The target is a HlyD family efflux transporter periplasmic adaptor subunit from Chloroflexota, or possibly one domain of it. Its binding site consists mostly of β-strands, which offer backbone edges for hydrogen bonding and a mixed surface of greasy and charged side chains.

Target sequence: MRTFREWVIKTEDLTEIDVVNVEEGQPVTVKLDALPGKEFKGNVLSISQSFSENQGDVVYEVTILLTDLDPAMRWGMTAVVTFE

The starting design is a 93-residue minibinder: PTVIAHAGPQEYDPDKIAKEAGMTFSPEMQRLLNLMLAAKTKDEAQKYSDRLMKLVRKVKSRKKRRAMIDWVNVDLVERKLKIEAAEAAAANQ

Modelled complex:
Amino acid sequence: MRTFREWVIKTEDLTEIDVVNVEEGQPVTVKLDALPGKEFKGNVLSISQSFSENQGDVVYEVTILLTDLDPAMRWGMTAVVTFE
Amino acid sequence: PTVIAHAGPQEYDPDKIAKEAGMTFSPEMQRLLNLMLAAKTKDEAQKYSDRLMKLVRKVKSRKKRRAMIDWVNVDLVERKLKIEAAEAAAANQ
Repeated sequence: MRTFREWVIKTEDLTEIDVVNVEEGQPVTVKLDALPGKEFKGNVLSISQSFSENQGDVVYEVTILLTDLDPAMRWGMTAVVTFE
Repeated sequence: PTVIAHAGPQEYDPDKIAKEAGMTFSPEMQRLLNLMLAAKTKDEAQKYSDRLMKLVRKVKSRKKRRAMIDWVNVDLVERKLKIEAAEAAAANQ
């Protein structure tokens, strides 16, 4: 059986205040800095049950599955996520 | 809110995830999934996916909800790729 490859977006700086409004299955819009002018739809897959620290702030990792793909996508591209 | 994130590919096995979670779509969910898979445009497929996801968000079991999100994502991406391939074939005629 072939595994399916999808593109995921993992947030880096989502704070506790912002994460309380995020739900699994929630739609998001994603823009990749390297692909200006393009928007990609996605849905929240999971919200980390544990926190980490980013520059002194408590942050939570949200994993998003993209439902739009582009062959120009590359691992490590910076993304800006808007939660709808 | 708007946040900074990083993109990356991820391999996963949706059949394994669904089996481990004991996932079963309700008749209402299955109807929307079937409509999504029959959609002729990406916008139409996305529309049915959005409606389906509103029902999936109400599933109380986190394990089943996540499995459903994964499953719908795979089907939607595959459907969009088939639509894109059909559009490209038509454009080359």

The binder's first strand pairs with target segments F4–E12 and G76–F83, while its third and fourth helices lie over target residues including E24, G25, L45 and T67. Every structure here, and every gain, loss or neutral effect, is a computational estimate rather than a measurement.

The first trial combines P9E and Y12W. Binder P9 rests on target R5, W7 and W75, while Y12 hydrogen-bonds to the target's F4 backbone and to E6. With both mutations adopted, the binder is predicted to bind more loosely. E9 forms a salt bridge with R5 but leaves the tryptophans, and W12 only packs on F4. Either loss could be responsible.

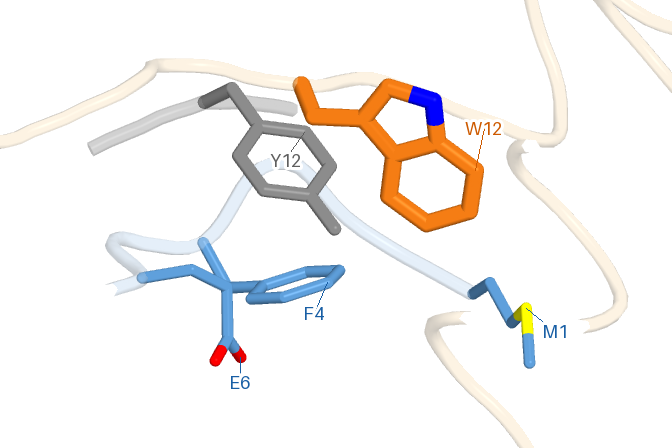
Y12W beside target M1, F4 and E6, with the old side chain gray, the new one orange and target residues blue. Throughout, dashed lines are the polar contacts of just the one model drawn; the discussion ignores those that don't recur across predictions.

The second trial makes V3Y, H6W and V77Q. Binder V3 packs on target T11, L14, V81 and F83, H6 hydrogen-bonds to E12, and V77 covers F4, T67 and L69. In this variant, the modelled interaction is greatly weakened. Y3 reaches target D18 but stops packing on T11 and V81, W6 loses the E12 hydrogen bond, and Q77 leaves F4. The new polar contacts apparently cannot repay these losses.

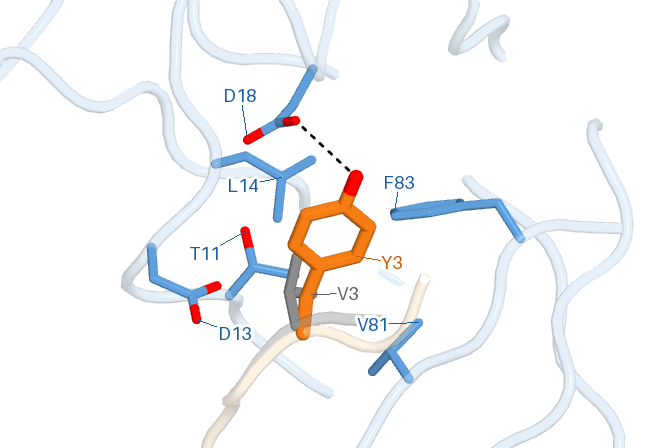
V3Y with target T11, D13, L14, D18, V81 and F83.

The third trial, R57N, replaces an arginine that bridges to target E23 and lies across G25 and Q26. Per the model, it probably impairs recognition. N57 merely hydrogen-bonds to the target's E24 backbone, and seems too short to cover the same surface.

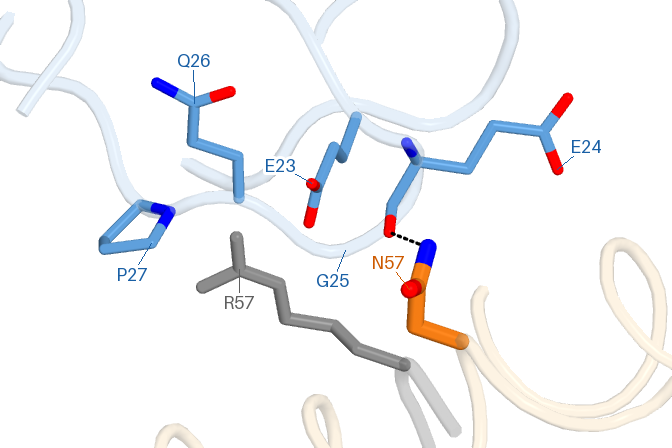
R57N with target E23 through P27.

The fourth trial pairs H6D with R65Y. Binder H6 bonds to the target's K10 backbone and to E12, and R65 forms a salt bridge with E24. The variant is predicted to be a far worse binder than the current lead. The pose shifts, placing D6 against target R5 and W7, while Y65 hydrogen-bonds to E24. Repulsion between D6 and target E12 may upset the strand pairing, though neither mutation is tested alone.

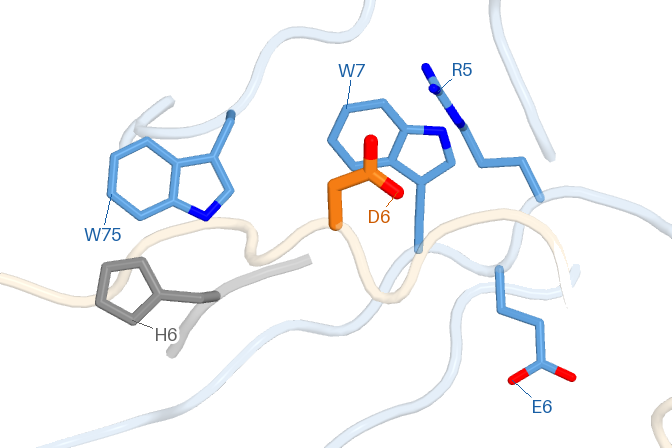
H6D with target R5, E6, W7 and W75, the old binder overlaid on the new pose.

The fifth trial makes Q10G and D70V. Binder Q10 bonds to the target's E6 backbone and packs on V8, whereas D70 only grazes E6, L45 and L65. Once these are adopted, the binder is expected to bind more tightly. G10 keeps the backbone bond, and both V70 and binder Y12 now pack on target L45. Removing a charge beside leucines and a glutamate plausibly helps, but the credit belongs to the pair. This variant becomes the current lead.

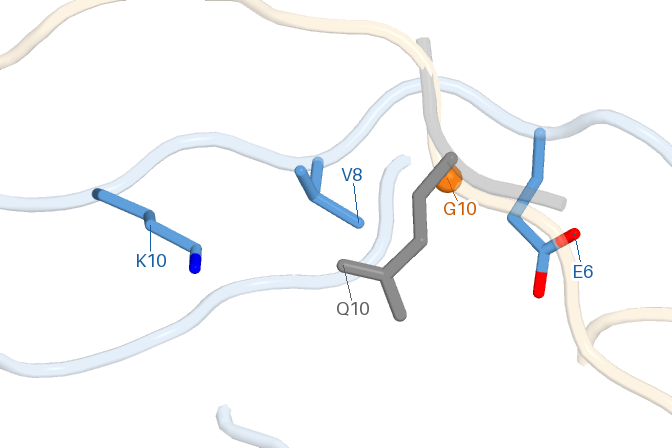
Q10G with target E6, V8 and K10.

The sixth trial, R57H, again replaces the arginine spanning target E23, G25 and Q26. The computed interaction is weakened. H57 hydrogen-bonds to E23 and the E24 backbone but, like asparagine, leaves G25 and Q26, suggesting that hydrogen bonds cannot substitute for that packing.

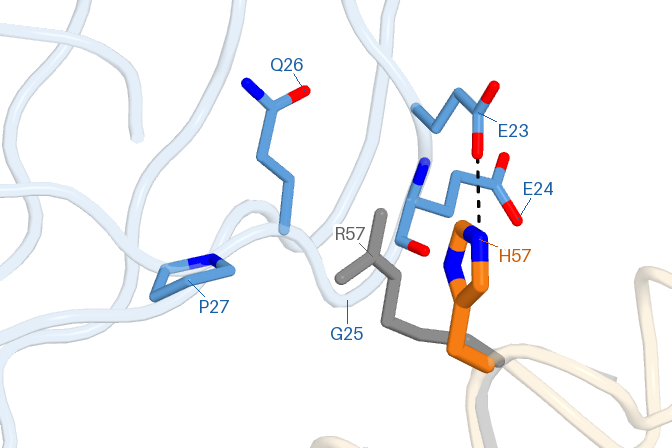
R57H with target E23 through P27.

The seventh trial combines E11S and I69M. Binder E11 pairs with target R5, and I69 sits on E24, G25 and L45. Per the model, the combination probably impairs recognition. S11 has no lasting contact and M69 retains only L45, so either could account for the decline.

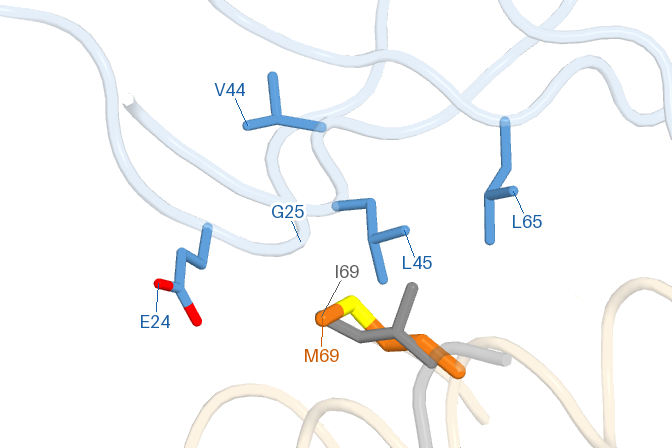
I69M with target E24, G25, V44, L45 and L65.

The eighth trial, E11R, reverses the charge facing target R5. The variant is predicted to bind about as well as the current lead, which is retained. R11 just brushes target F4. The salt bridge therefore seems dispensable, which casts suspicion on I69M in the preceding trial.

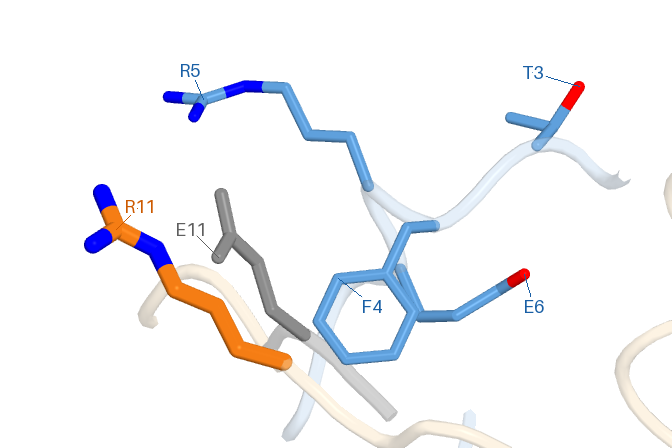
E11R with target T3, F4, R5 and E6.

The ninth trial makes P1G, E78D and L81K. Binder P1 scarcely meets target D18 and V81, E78 bridges to R2, and L81 rests on L69. With these adopted, the binder is expected to bind much as before. G1 gains a backbone bond to target F83, while D78 and K81 largely lose contact. The changes may be minor or may cancel, and none is kept.

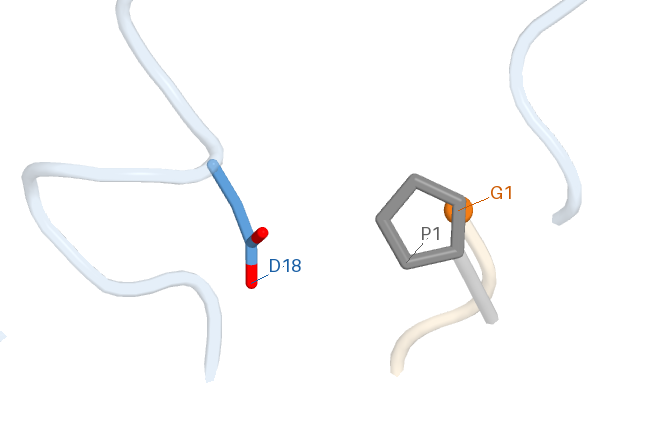
P1G with target D18.

The tenth trial brings G10E, D13T and K80Y. Binder G10 bonds to the target's E6 backbone, D13 grazes M1 and R2, and K80 engages the T67 backbone and the charge of D68. In this variant, the modelled interaction is weakened. E10 bridges to target K10 and T13 bonds to T3, but Y80 only packs on T67 and D68. Binder E84 now lies near target D68, so losing the lysine may leave their repulsion uncompensated.

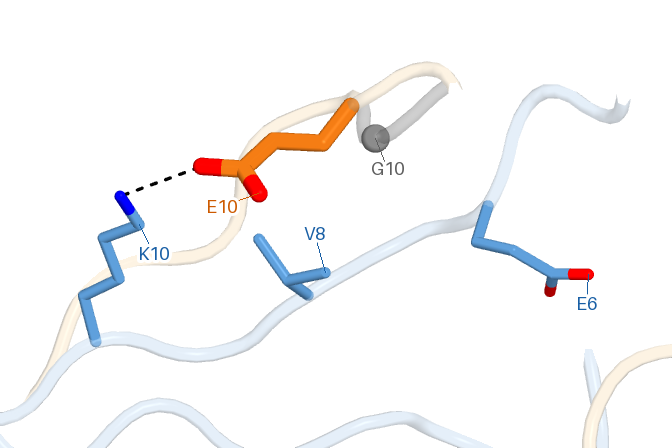
G10E with target E6, V8 and K10.

The eleventh trial pairs Y12Q with N73M. Binder Y12 lies on target E6, V8, L45 and L65, and N73 touches L65 and bonds to the L66 backbone. Per the model, recognition is probably severely impaired. Q12 loses V8 and L65, while M73 trades its hydrogen bond for wider packing on G42, N43, L65 and T67. Losing the aromatic ring is a plausible cause, though the methionine may contribute.

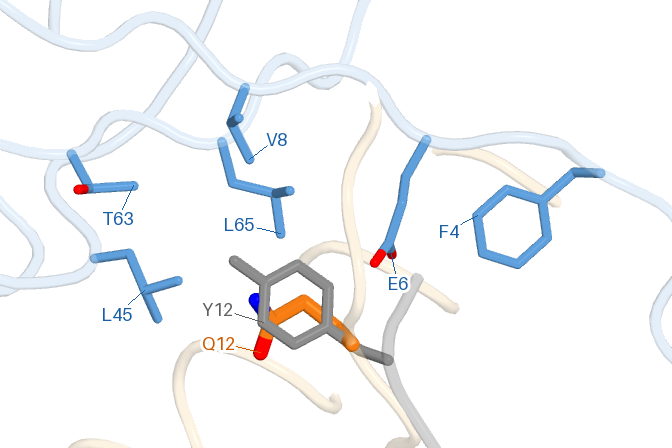
Y12Q with target F4, E6, V8, L45, T63 and L65.

The twelfth trial makes G8E, P27K and N73A. Binder G8 pairs with the target's V8 backbone, P27 has no stable contact, and N73 meets L65 and L66. The variant is predicted to be a better binder than the current lead. E8 keeps the backbone bond, packs on target K10 and W75, and forms a salt bridge with K10. A73 still touches L65, and K27 stays off the interface. The glutamate offers the most visible explanation, but is not isolated. All three are carried forward.

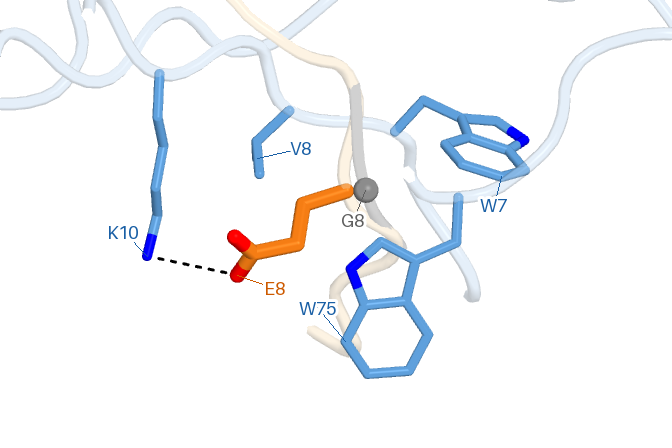
G8E with target W7, V8, K10 and W75.

The thirteenth trial, Y12P, replaces a tyrosine that bonds to the target's F4 backbone and covers E6, V8, L45 and L65. Once it is adopted, the binder is expected to bind more loosely. P12 touches only E6. Proline has neither a backbone NH nor the ring's reach, so both strand pairing and packing probably suffer.

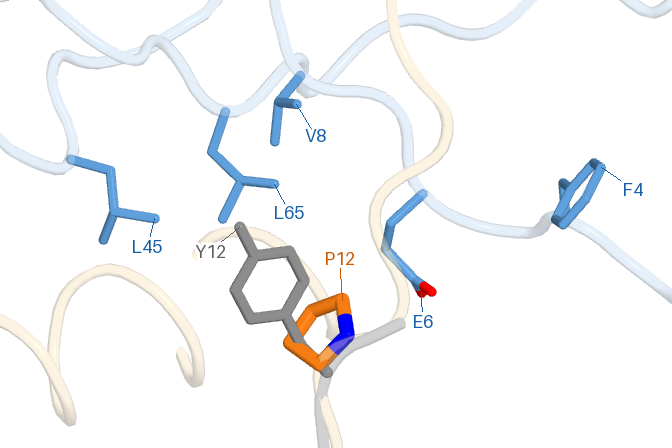
Y12P with target F4, E6, V8, L45 and L65.

The fourteenth trial, R57M, changes the arginine over target E23, G25 and Q26. The computed interaction is essentially preserved, and the current lead stays. M57 packs on the same residues without a salt bridge. Set beside asparagine and histidine, this suggests that a long, flexible side chain matters more here than charge.

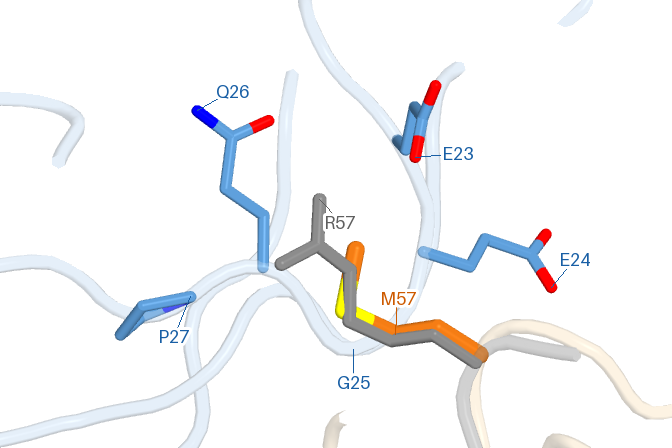
R57M with target E23 through P27.

The fifteenth trial combines I4A and I69V. Binder I4 packs on target D13 and bonds through its backbone to E12 and D13, while I69 covers E24, G25 and L45. Per the model, the pair probably impairs recognition. A4 keeps the bonds but loses the packing, and V69, like methionine earlier, retains only L45. Both shortened side chains may contribute.

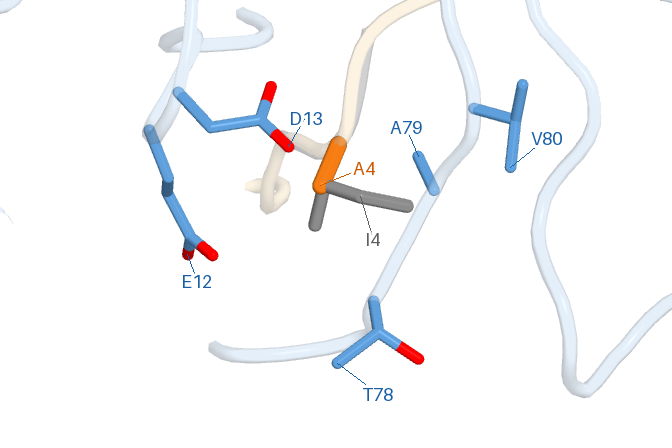
I4A with target E12, D13, T78, A79 and V80.

The sixteenth trial, V74R, replaces a valine resting on target F4. The variant is predicted to be about as good a binder as the current lead, and is not kept. R74 makes no persistent contact, implying that the valine's packing contributes little.

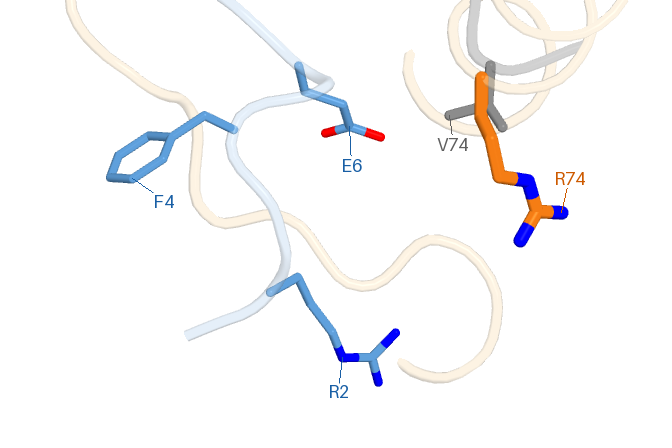
V74R with target R2, F4 and E6.

The seventeenth trial, P9V, alters the proline against target W7 and W75. With it adopted, the binder is expected to bind more tightly. V9 keeps both tryptophans and also packs on target R5. Valine probably suits this place because it favors strand geometry and, unlike the glutamate tried earlier, offers the rings a nonpolar surface. The mutation is kept.

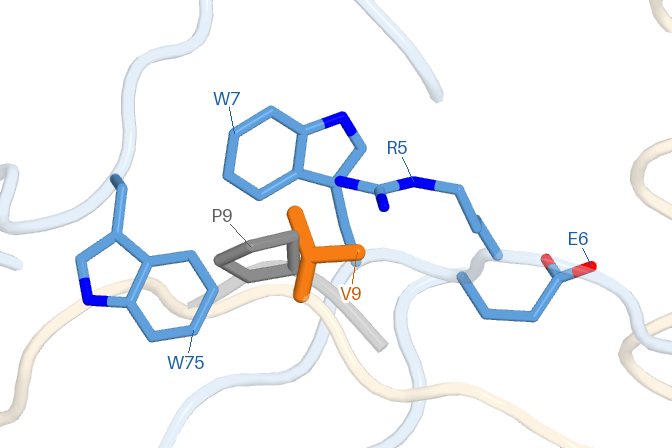
P9V with target R5, E6, W7 and W75.

This variant is the best overall, carrying G8E, P9V, Q10G, P27K, D70V and N73A. It is predicted to bind far better than the start, with a confidently modelled interface.

Final sequence: PTVIAHAEVGEYDPDKIAKEAGMTFSKEMQRLLNLMLAAKTKDEAQKYSDRLMKLVRKVKSRKKRRAMIVWVAVDLVERKLKIEAAEAAAANQ

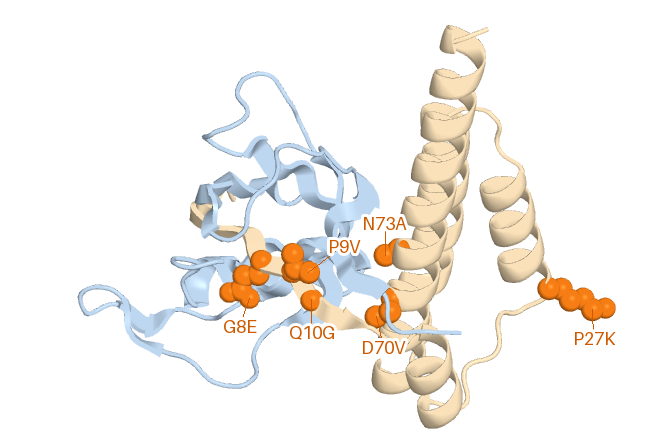
The final complex, with the target pale blue, the binder pale orange and side chains that differ from the start as orange spheres.

The predictions favor a binder whose strand stays paired with the target from position 3 to 12. Valine at binder position 9 suits target W7 and W75, and tyrosine at 12 covers V8, L45 and L65. On the helices, position 57 needs a long side chain, arginine or methionine, across target G25 and Q26.

Evidence from combined mutations also favors glutamate at binder position 8 facing target K10, glycine at 10, valine at 70 and alanine at 73. It supports keeping binder V3, I4, H6, R65, I69, V77 and K80, whereas positions 11 and 74 appear tolerant. The changes to avoid are proline at 12, shorter polar residues at 57 and, less certainly, an acid at 6 or 9 or a bulky ring at 3.